The surface this antibody Fv covers, on an L-amino acid ligase C-terminal domain-containing protein, is made mostly of two helices and their adjoining loops. Acidic side chains border a patch of small and nonpolar ones.

Target sequence: MLMLPVPAAGILRAVSGVEESTAVPGVTGVEVTIPLGQAVEPLPEGDRYLGFVIARGPDPGFVEAALRQAQALIHIEVE

Starting design: VH: EVKLVESGGDLVKPGGSLKLSCAASGFTFSDYHMSWVRQTPDKRLEWVATILSSGRITYYPDSVKGRFTISRDNAKNTLYLQMSSLKSEDTAMYYCARIEEEYNSYFDYWGQGTTVTVSS VL: DIELTQSPSSLTVTAGEKVTMSCKSSQSPDPEKGIPLSRTWYQQKPGQPPKLLIYWISNRYSGVPDRFTGSGSGRDFTLTISSVQAEDLAVYYCQNINPKSVTFGAGTKLELK

The predicted pose of the binder on its target:
């Protein structure tokens, strides 16, 4: 499982690439848990992650590749 | 039983257009990402297009980008490939292929194909 | 872009013989860059569409006989048939797993004497 960090302090304006990330081979779940328009702050000062990615595969290298590829597709806009 | 049946293949002239269809049955079509894969006369397999289950996200190789459009109608369980500006190198058997739903790792079912010939 | 080089291009063997064919990738796996270590194999008999044989390097798809074995690491992958049967006459294709770019090898044709 890979936690999606909040990248900057401010108002969460957009999250894109979620559908694309669900199609990455081995990715079995992608969740964004913070609603748009909320004030967010990076850990440790904030209190939560933006969401998470779950992947499965035949070995740890495959799973890492899947998580990295999914994370690279997710774009977060904070103002 | 999973079935994928392609249709619409024809003989067309260079620069022409053609629309292929793939009728799906035996599974919940809207749960699956789908692709078109073609087999050229020399028996090489070449990926042509992918569309995600919602129909909103598509991917193409550079060889067909801008000329081919993959689409789907989830209410009719049908996948489409609109081809335009056809070239002789587009001559192939075109297969409809289903991407396995749980891991998105491979094509678990293929149709029988429909033949497109681009010739003067 | 990953290229897959299959060898040999064709094989002619006697029934019961052990057969090994190769699929070599132009890229090594790089998990940090999202390049996994994996390969899929398809079997295509004359007049039929391709059919899934092996996924994730070595996993046999449902109904595939245990005489088919996939293996590999790094850039080098193999498909082995321990005792070739008449129904194994086909062209075998390897495939790379990449969500934005699907790549196939040129195929290895298996024939019996």
């Amino acid at each position: 499982m890979l936690m999606l960090p909040v990248p900057a302090a401010g108002i969460l304006r957009a999250v894109s690439g979620v559908e694309e990330s669900t199609a990455v081979p081995g990715v079995t779940g992608v969740e964004v848990t913070i609603p748009l328009g909320q004030a967010v702050e990076p850990l440790p000062e904030g209190d939560r992650y933006l969401g998470f990615v779950i992947a499965r595969g035949p070995d740890p290298g495959f799973v890492e590749a899947a998580l990295r590829q999914a994370q690279a597709l997710i774009h977060i806009e904070v103002e | 039983e999973v079935k994928l049946v392609e249709s619409g293949g024809d003989l067309v002239k260079p620069g022409g257009s053609l629309k292929l269809s793939c009728a799906a049955s035996g599974f919940t079509f809207s749960d699956y990402h789908m692709s078109w894969v073609r087999q050229t006369p020399d028996k090489r397999l070449e990926w042509v297009a992918t569309i995600l289950s919602s129909g909103r996200i598509t991917y193409y190789p550079d060889s067909v980008k801008g000329r081919f459009t993959i689409s789907r109608d989830n209410a009719k369980n049908t996948l489409y490939l609109q081809m335009s500006s056809l070239k002789s190198e587009d001559t192939a058997m075109y297969y409809c292929a289903r991407i396995e739903e749980e891991y998105n790792s491979y094509f678990d079912y293929w149709g029988q194909g429909t033949t497109v010939t681009v010739s003067s | 872009d990953i290229e897959l080089t299959q060898s040999p291009s064709s094989l002619t063997v006697t029934a019961g013989e052990k057969v090994t064919m190769s699929c070599k990738s132009s890229q090594s796996p790089d998990p940090e860059k999202g390049i996994p270590l994996s390969r899929t194999w398809y079997q295509q008999k004359p007049g039929q569409p391709p059919k899934l044989l092996i996924y994730w390097i070595s996993n046999r798809y449902s109904g595939v006989p245990d005489r088919f074995t996939g293996s590999g690491s790094g850039r080098d992958f193999t498909l082995t048939i321990s005792s070739v049967q008449a129904e194994d006459l086909a062209v075998y294709y390897c495939q790379n797993i990449n969500p934005k770019s699907v790549t196939f090898g040129a195929g290895t044709k298996l024939e019996l004497k």

Structures and outcomes here all come from computational prediction, and nothing has been measured. H: and L: mark the binder's heavy and light chains, each numbered sequentially, and residues without a prefix belong to the target. Each mutant is built on and compared with the working design, the best so far.

What happens when H:Asn104 goes to Trp in CDR-H3 and L:Glu32 to Leu in CDR-L1? Predicted affinity falls sharply. The asparagine hydrogen-bonds to the Thr22 backbone and rests on Ala23, while the glutamate sits near the like-charged Glu64. The mutant cannot be placed reliably, so any relief of that repulsion is hidden, and neither edit can be singled out.

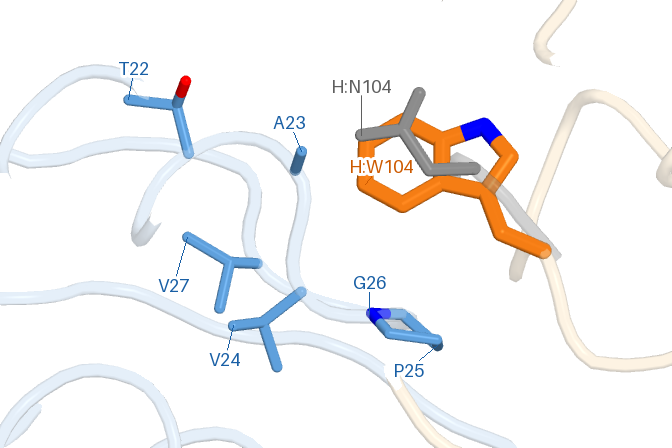
H:Asn104 to Trp near target residues Thr22 to Val27, with the old side chain gray, the new one orange and the target blue. In every panel, a dashed line is a polar contact in that particular model; the text counts only contacts that most of the models share.

How does L:Trp56 to Ser, in CDR-L2, fare? The calculation strongly disfavors it. The tryptophan lies against Gly57, Pro58 and Phe62, and without it the model finds no dependable binding mode. Serine is probably far too small to cover this nonpolar patch.

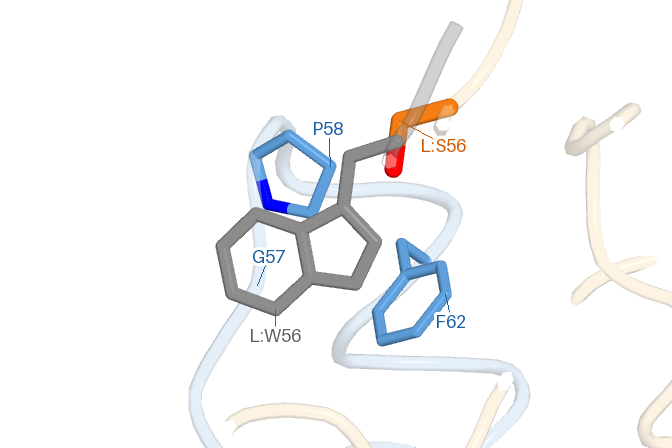
L:Trp56 to Ser beside Gly57, Pro58 and Phe62.

What about H:His33 to Trp in CDR-H1? The predicted effect is strongly negative. Histidine sits against Ala23, whereas the mutant's position on the target is uncertain. A double ring may need more room than this spot offers.

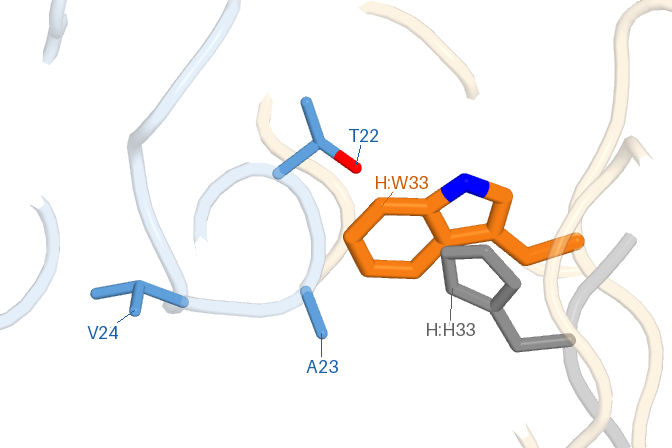
H:His33 to Trp beside Thr22, Ala23 and Val24.

Does L:Ser38 to Arg, in CDR-L1, help? It is predicted to be deleterious. Arginine keeps serine's contact with Phe62, leans on Pro25, and hydrogen-bonds to the Pro25 backbone and Gln69, while L:Pro31 loses Ala65. The new bonds may not repay the cost of confining a large charged group.

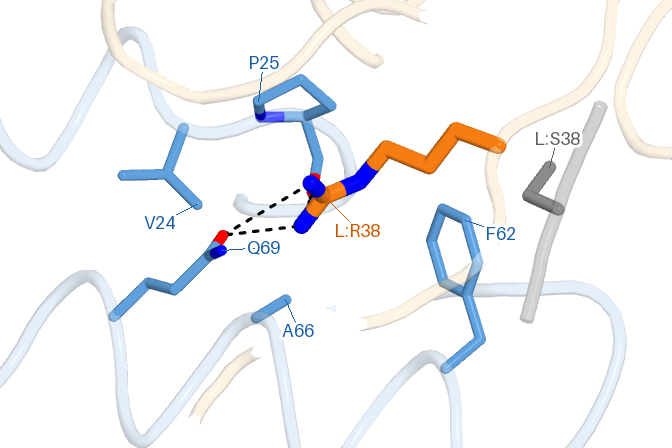
L:Ser38 to Arg near Pro25, Phe62 and Gln69.

What if H:Leu52 goes to Phe in CDR-H2 and H:Asn104 to Leu? By the model, this mutant is much less likely to bind. Both original residues touch Ala23, and H:Leu52 also meets Glu19. No trustworthy complex emerges. Crowding or the loss of asparagine's hydrogen bond could each be responsible.

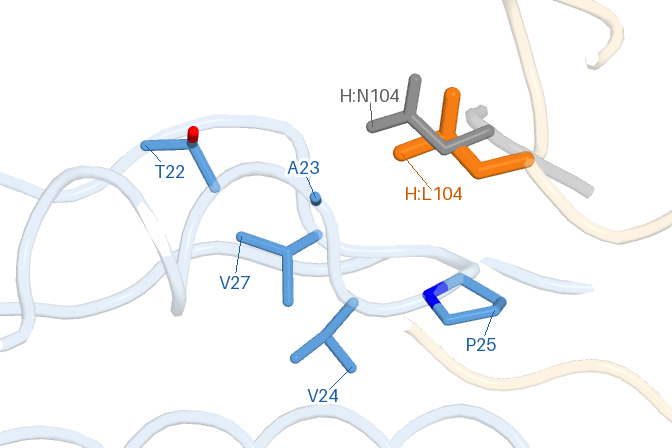
H:Asn104 to Leu near Thr22, Ala23 and Val27.

And H:Ser54 to Glu with H:Arg56 to Ile, both in CDR-H2? Predicted affinity falls. The original pair holds Glu19 through a hydrogen bond and a salt bridge. The mutant's placement is unreliable, plausibly because an acid replaces a positive charge in the loop facing that carboxylate.

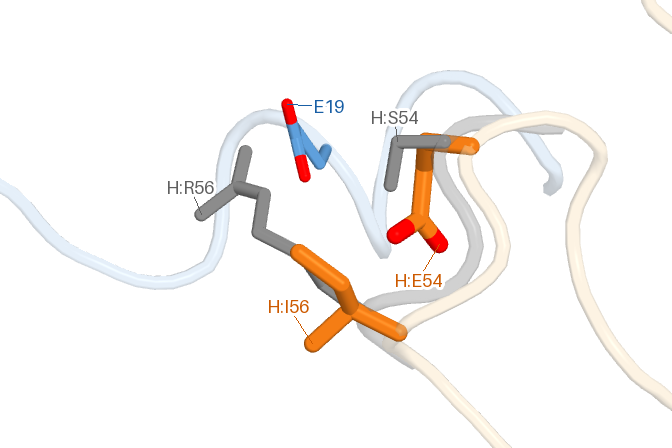
H:Ser54 to Glu and H:Arg56 to Ile beside Glu19.

How does H:Leu52 to Lys do on its own? It is heavily disfavored by the calculation, which yields no convincing complex. Although lysine could in principle pair with Glu19, leucine's compact nonpolar fit against Glu19 and Ala23 seems to matter more.

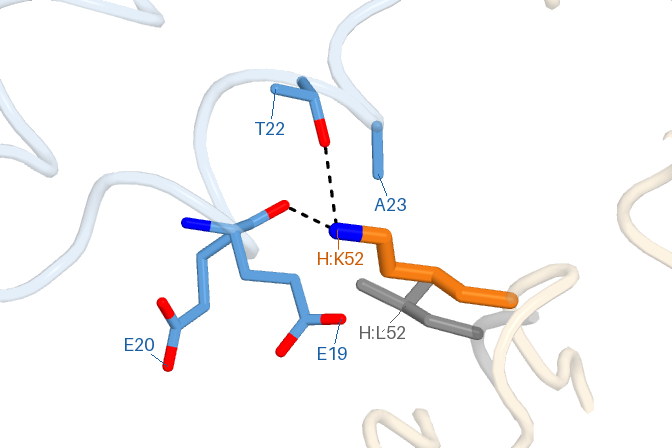
H:Leu52 to Lys near Glu19, Glu20, Thr22 and Ala23.

What comes of H:Asn104 to Lys with L:Lys100 to Arg in CDR-L3? The pair is predicted to be beneficial, and both edits enter the working design. H:Lys104 lies against Thr22 and Ala23, without asparagine's hydrogen bond in this structure. L:Arg100 only grazes Leu73, as lysine did, and the L:Gly34 backbone loses its bond to Gln69. A flexible, polar-tipped residue may suit H:104 better than Trp or Leu, though the credit cannot be divided.

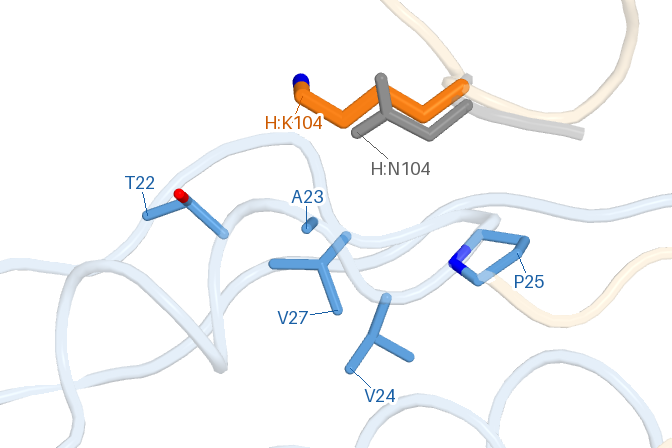
H:Asn104 to Lys near Thr22, Ala23 and Val27.

Does H:Tyr59 to Leu, in CDR-H2, make a difference? The predicted effect is negative. Tyrosine just brushes Glu20, leucine makes no lasting contact, and L:Pro99 gains one with Gln69. These small shifts do not explain the result.

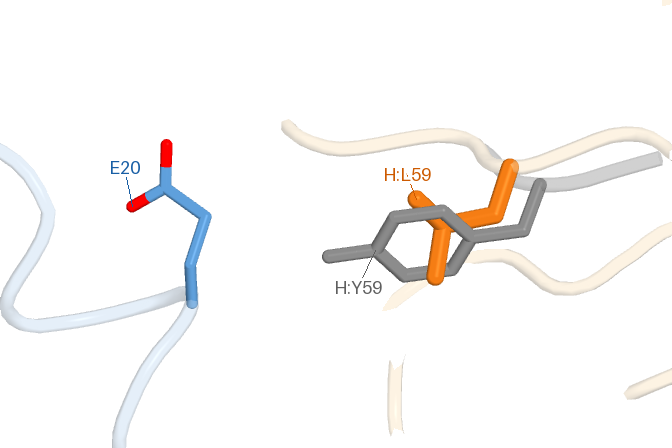
H:Tyr59 to Leu near Glu20.

What does L:Pro29 to Leu do in CDR-L1? Predicted affinity rises, and the edit is carried forward. Proline has no steady partner on the target, but leucine reaches Gly61 and Phe62. L:Arg39 gains a salt bridge with Asp59, L:Ile57 meets Pro58, and H:Ser54 adds a backbone hydrogen bond with Glu19, while L:Ser38 leaves Phe62. Removing proline's constraint may let the loop settle differently.

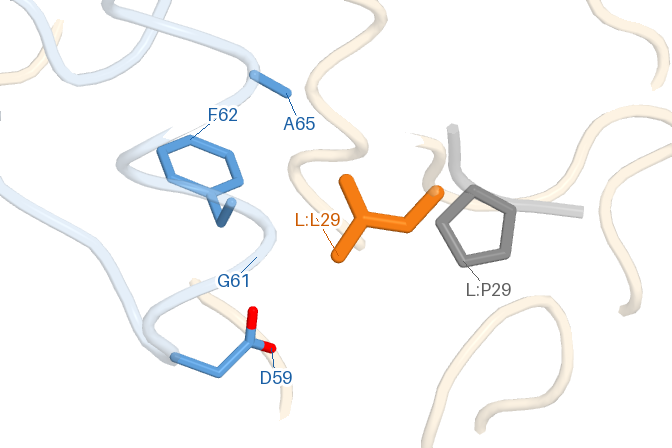
L:Pro29 to Leu near Asp59, Gly61, Phe62 and Ala65.

How about H:Leu52 to Tyr together with L:Leu29 to Phe? This is predicted to be highly deleterious. One leucine fits against Glu19 and Ala23, the other against Gly61 and Phe62, and with rings in their place the complex is poorly defined. The result echoes the other H:52 mutants, though L:Phe29 may share the blame.

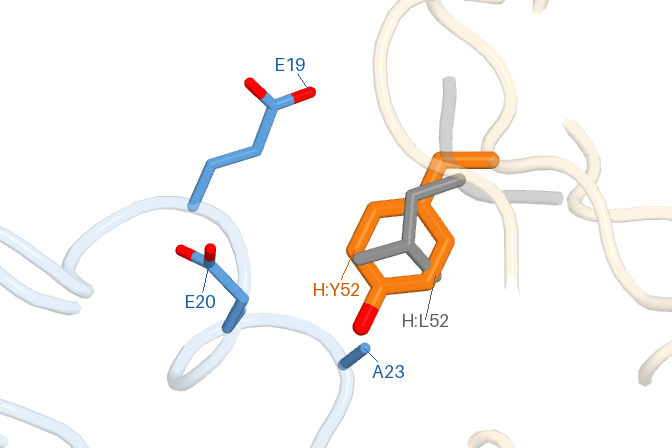
H:Leu52 to Tyr beside Glu19, Glu20 and Ala23.

What is the effect of H:Glu102 to Ile in CDR-H3? The calculation favors it, so it joins the working design. The glutamate began in a salt bridge with the target's Arg56, but by now it only skims Val27 and Thr28, as does isoleucine. L:Leu29 loses both its contacts, and H:Ser54 its backbone bond. The contacts leave the gain unexplained, though shedding an unpaired charge may help.

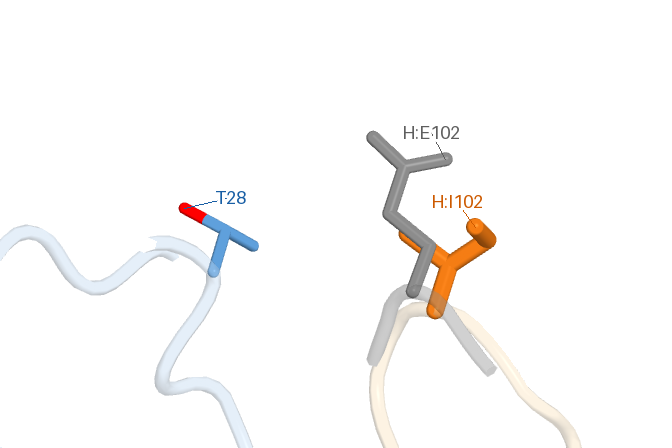
H:Glu102 to Ile near Thr28.

Where does L:Pro36 to Thr, in CDR-L1, lead when combined with L:Arg100 to Leu? The mutant is less likely to bind, by the model. Threonine keeps proline's contacts with Phe62, Ala65 and Ala66, while L:Leu100 slips away from Leu73. L:Leu29 regains its partners and L:Ile97 meets Pro25, but L:Pro99 leaves Ala23. Lost rigidity or lost charge could account for the drop.

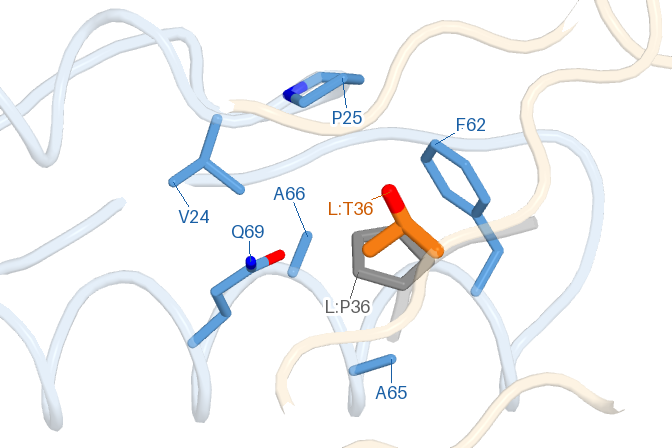
L:Pro36 to Thr near Phe62, Ala65 and Ala66.

What of H:Ile99 to Leu in CDR-H3, with L:Arg100 to Tyr? Predicted affinity drops steeply. Neither residue at H:99 holds the target. Tyrosine goes beyond arginine's light touch on Leu73, bonding to the Glu20 backbone and resting on Ala23 and Val24. L:Ile97 gains Pro25, but H:Lys104 stops packing against Thr22, L:Pro36 against Ala66 and L:Pro99 against Ala23. The ring may displace its neighbors, or the leucine may reshape CDR-H3.

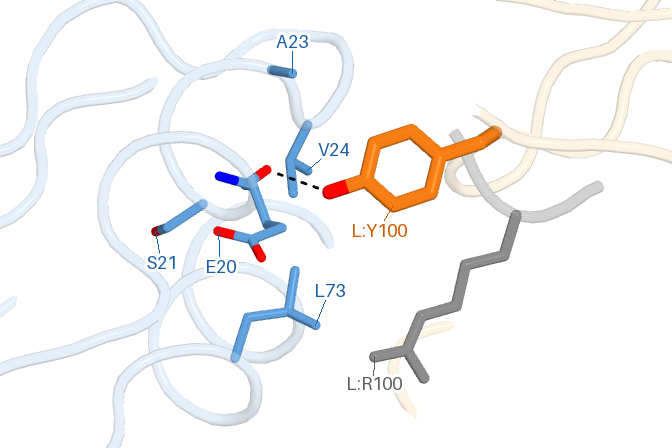
L:Arg100 to Tyr near Glu20, Ala23, Val24 and Leu73.

How do L:Leu37 to Val in CDR-L1 and L:Ile57 to Lys in CDR-L2 fare? The calculation disfavors them. Valine, like leucine, hardly reaches Phe62, and lysine gives up isoleucine's contact with Pro58. The salt bridge from L:Arg39 to Asp59 disappears, as does L:Pro99's contact with Val24. New contacts elsewhere with Glu19, Pro25 and Gln69 apparently fail to compensate.

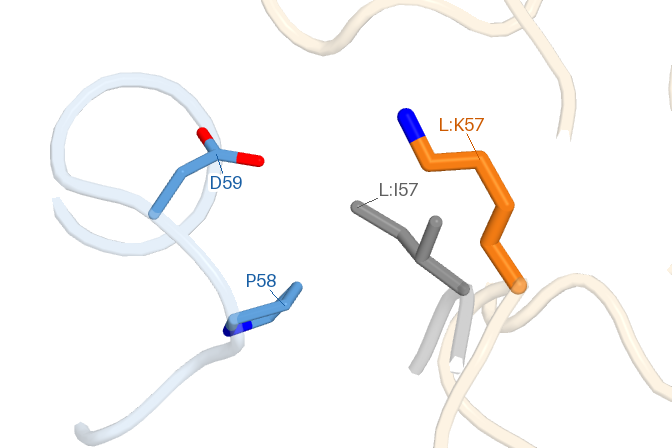
L:Ile57 to Lys near Pro58 and Asp59.

What does L:Arg100 to Gln do alone? Its predicted effect is negative. Both side chains merely graze Leu73. L:Leu29 regains Gly61 and Phe62, L:Pro31 meets Gly61, and L:Pro36 loses Ala66. Every mutant that removes this arginine scores as less likely to bind, so its charge may help on this acidic target even without a salt bridge.

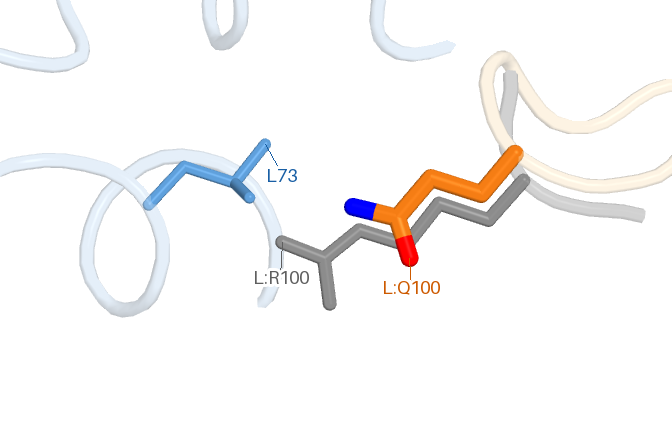
L:Arg100 to Gln near Leu73.

The best design overall carries H:Glu102 to Ile, H:Asn104 to Lys, L:Pro29 to Leu and L:Lys100 to Arg. Its predicted binding is far better than the start's, and its interface is modelled with confidence.

Final design: VH: EVKLVESGGDLVKPGGSLKLSCAASGFTFSDYHMSWVRQTPDKRLEWVATILSSGRITYYPDSVKGRFTISRDNAKNTLYLQMSSLKSEDTAMYYCARIEEIYKSYFDYWGQGTTVTVSS VL: DIELTQSPSSLTVTAGEKVTMSCKSSQSLDPEKGIPLSRTWYQQKPGQPPKLLIYWISNRYSGVPDRFTGSGSGRDFTLTISSVQAEDLAVYYCQNINPRSVTFGAGTKLELK

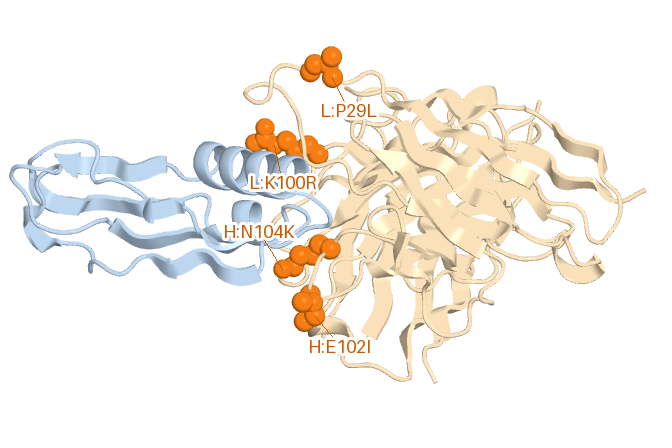
The whole final complex, with the target pale blue, the binder pale orange and side chains that differ from the start as orange spheres.

The predictions favor a binder that covers the target's nonpolar patches closely. L:Trp56 supplies a broad aromatic face for Gly57, Pro58 and Phe62, with nonpolar support from L:Ile57 and L:Pro36. Ala23 appears to want moderately sized neighbors in H:His33 and H:Leu52. Nearby, H:Lys104 hydrogen-bonds to the Thr22 and Val27 backbones in the final model. L:Pro99 covers Ala23 through Pro25, and H:Tyr103 makes a backbone bond with Gly26, though neither was varied.

Around those patches, the model favors complementary polar groups: H:Ser54 and H:Arg56 for Glu19, L:Arg39 for Asp59, and arginine at L:100. It also prefers Leu to Pro at L:29, Ile to Glu at H:102 and Tyr to Leu at H:59, although none touches the target firmly in the final complex. The predictions argue against bulkier rings around Ala23, a small residue at L:56, an acid facing Glu19, and long charged side chains at H:52 or L:38, even where those add hydrogen bonds.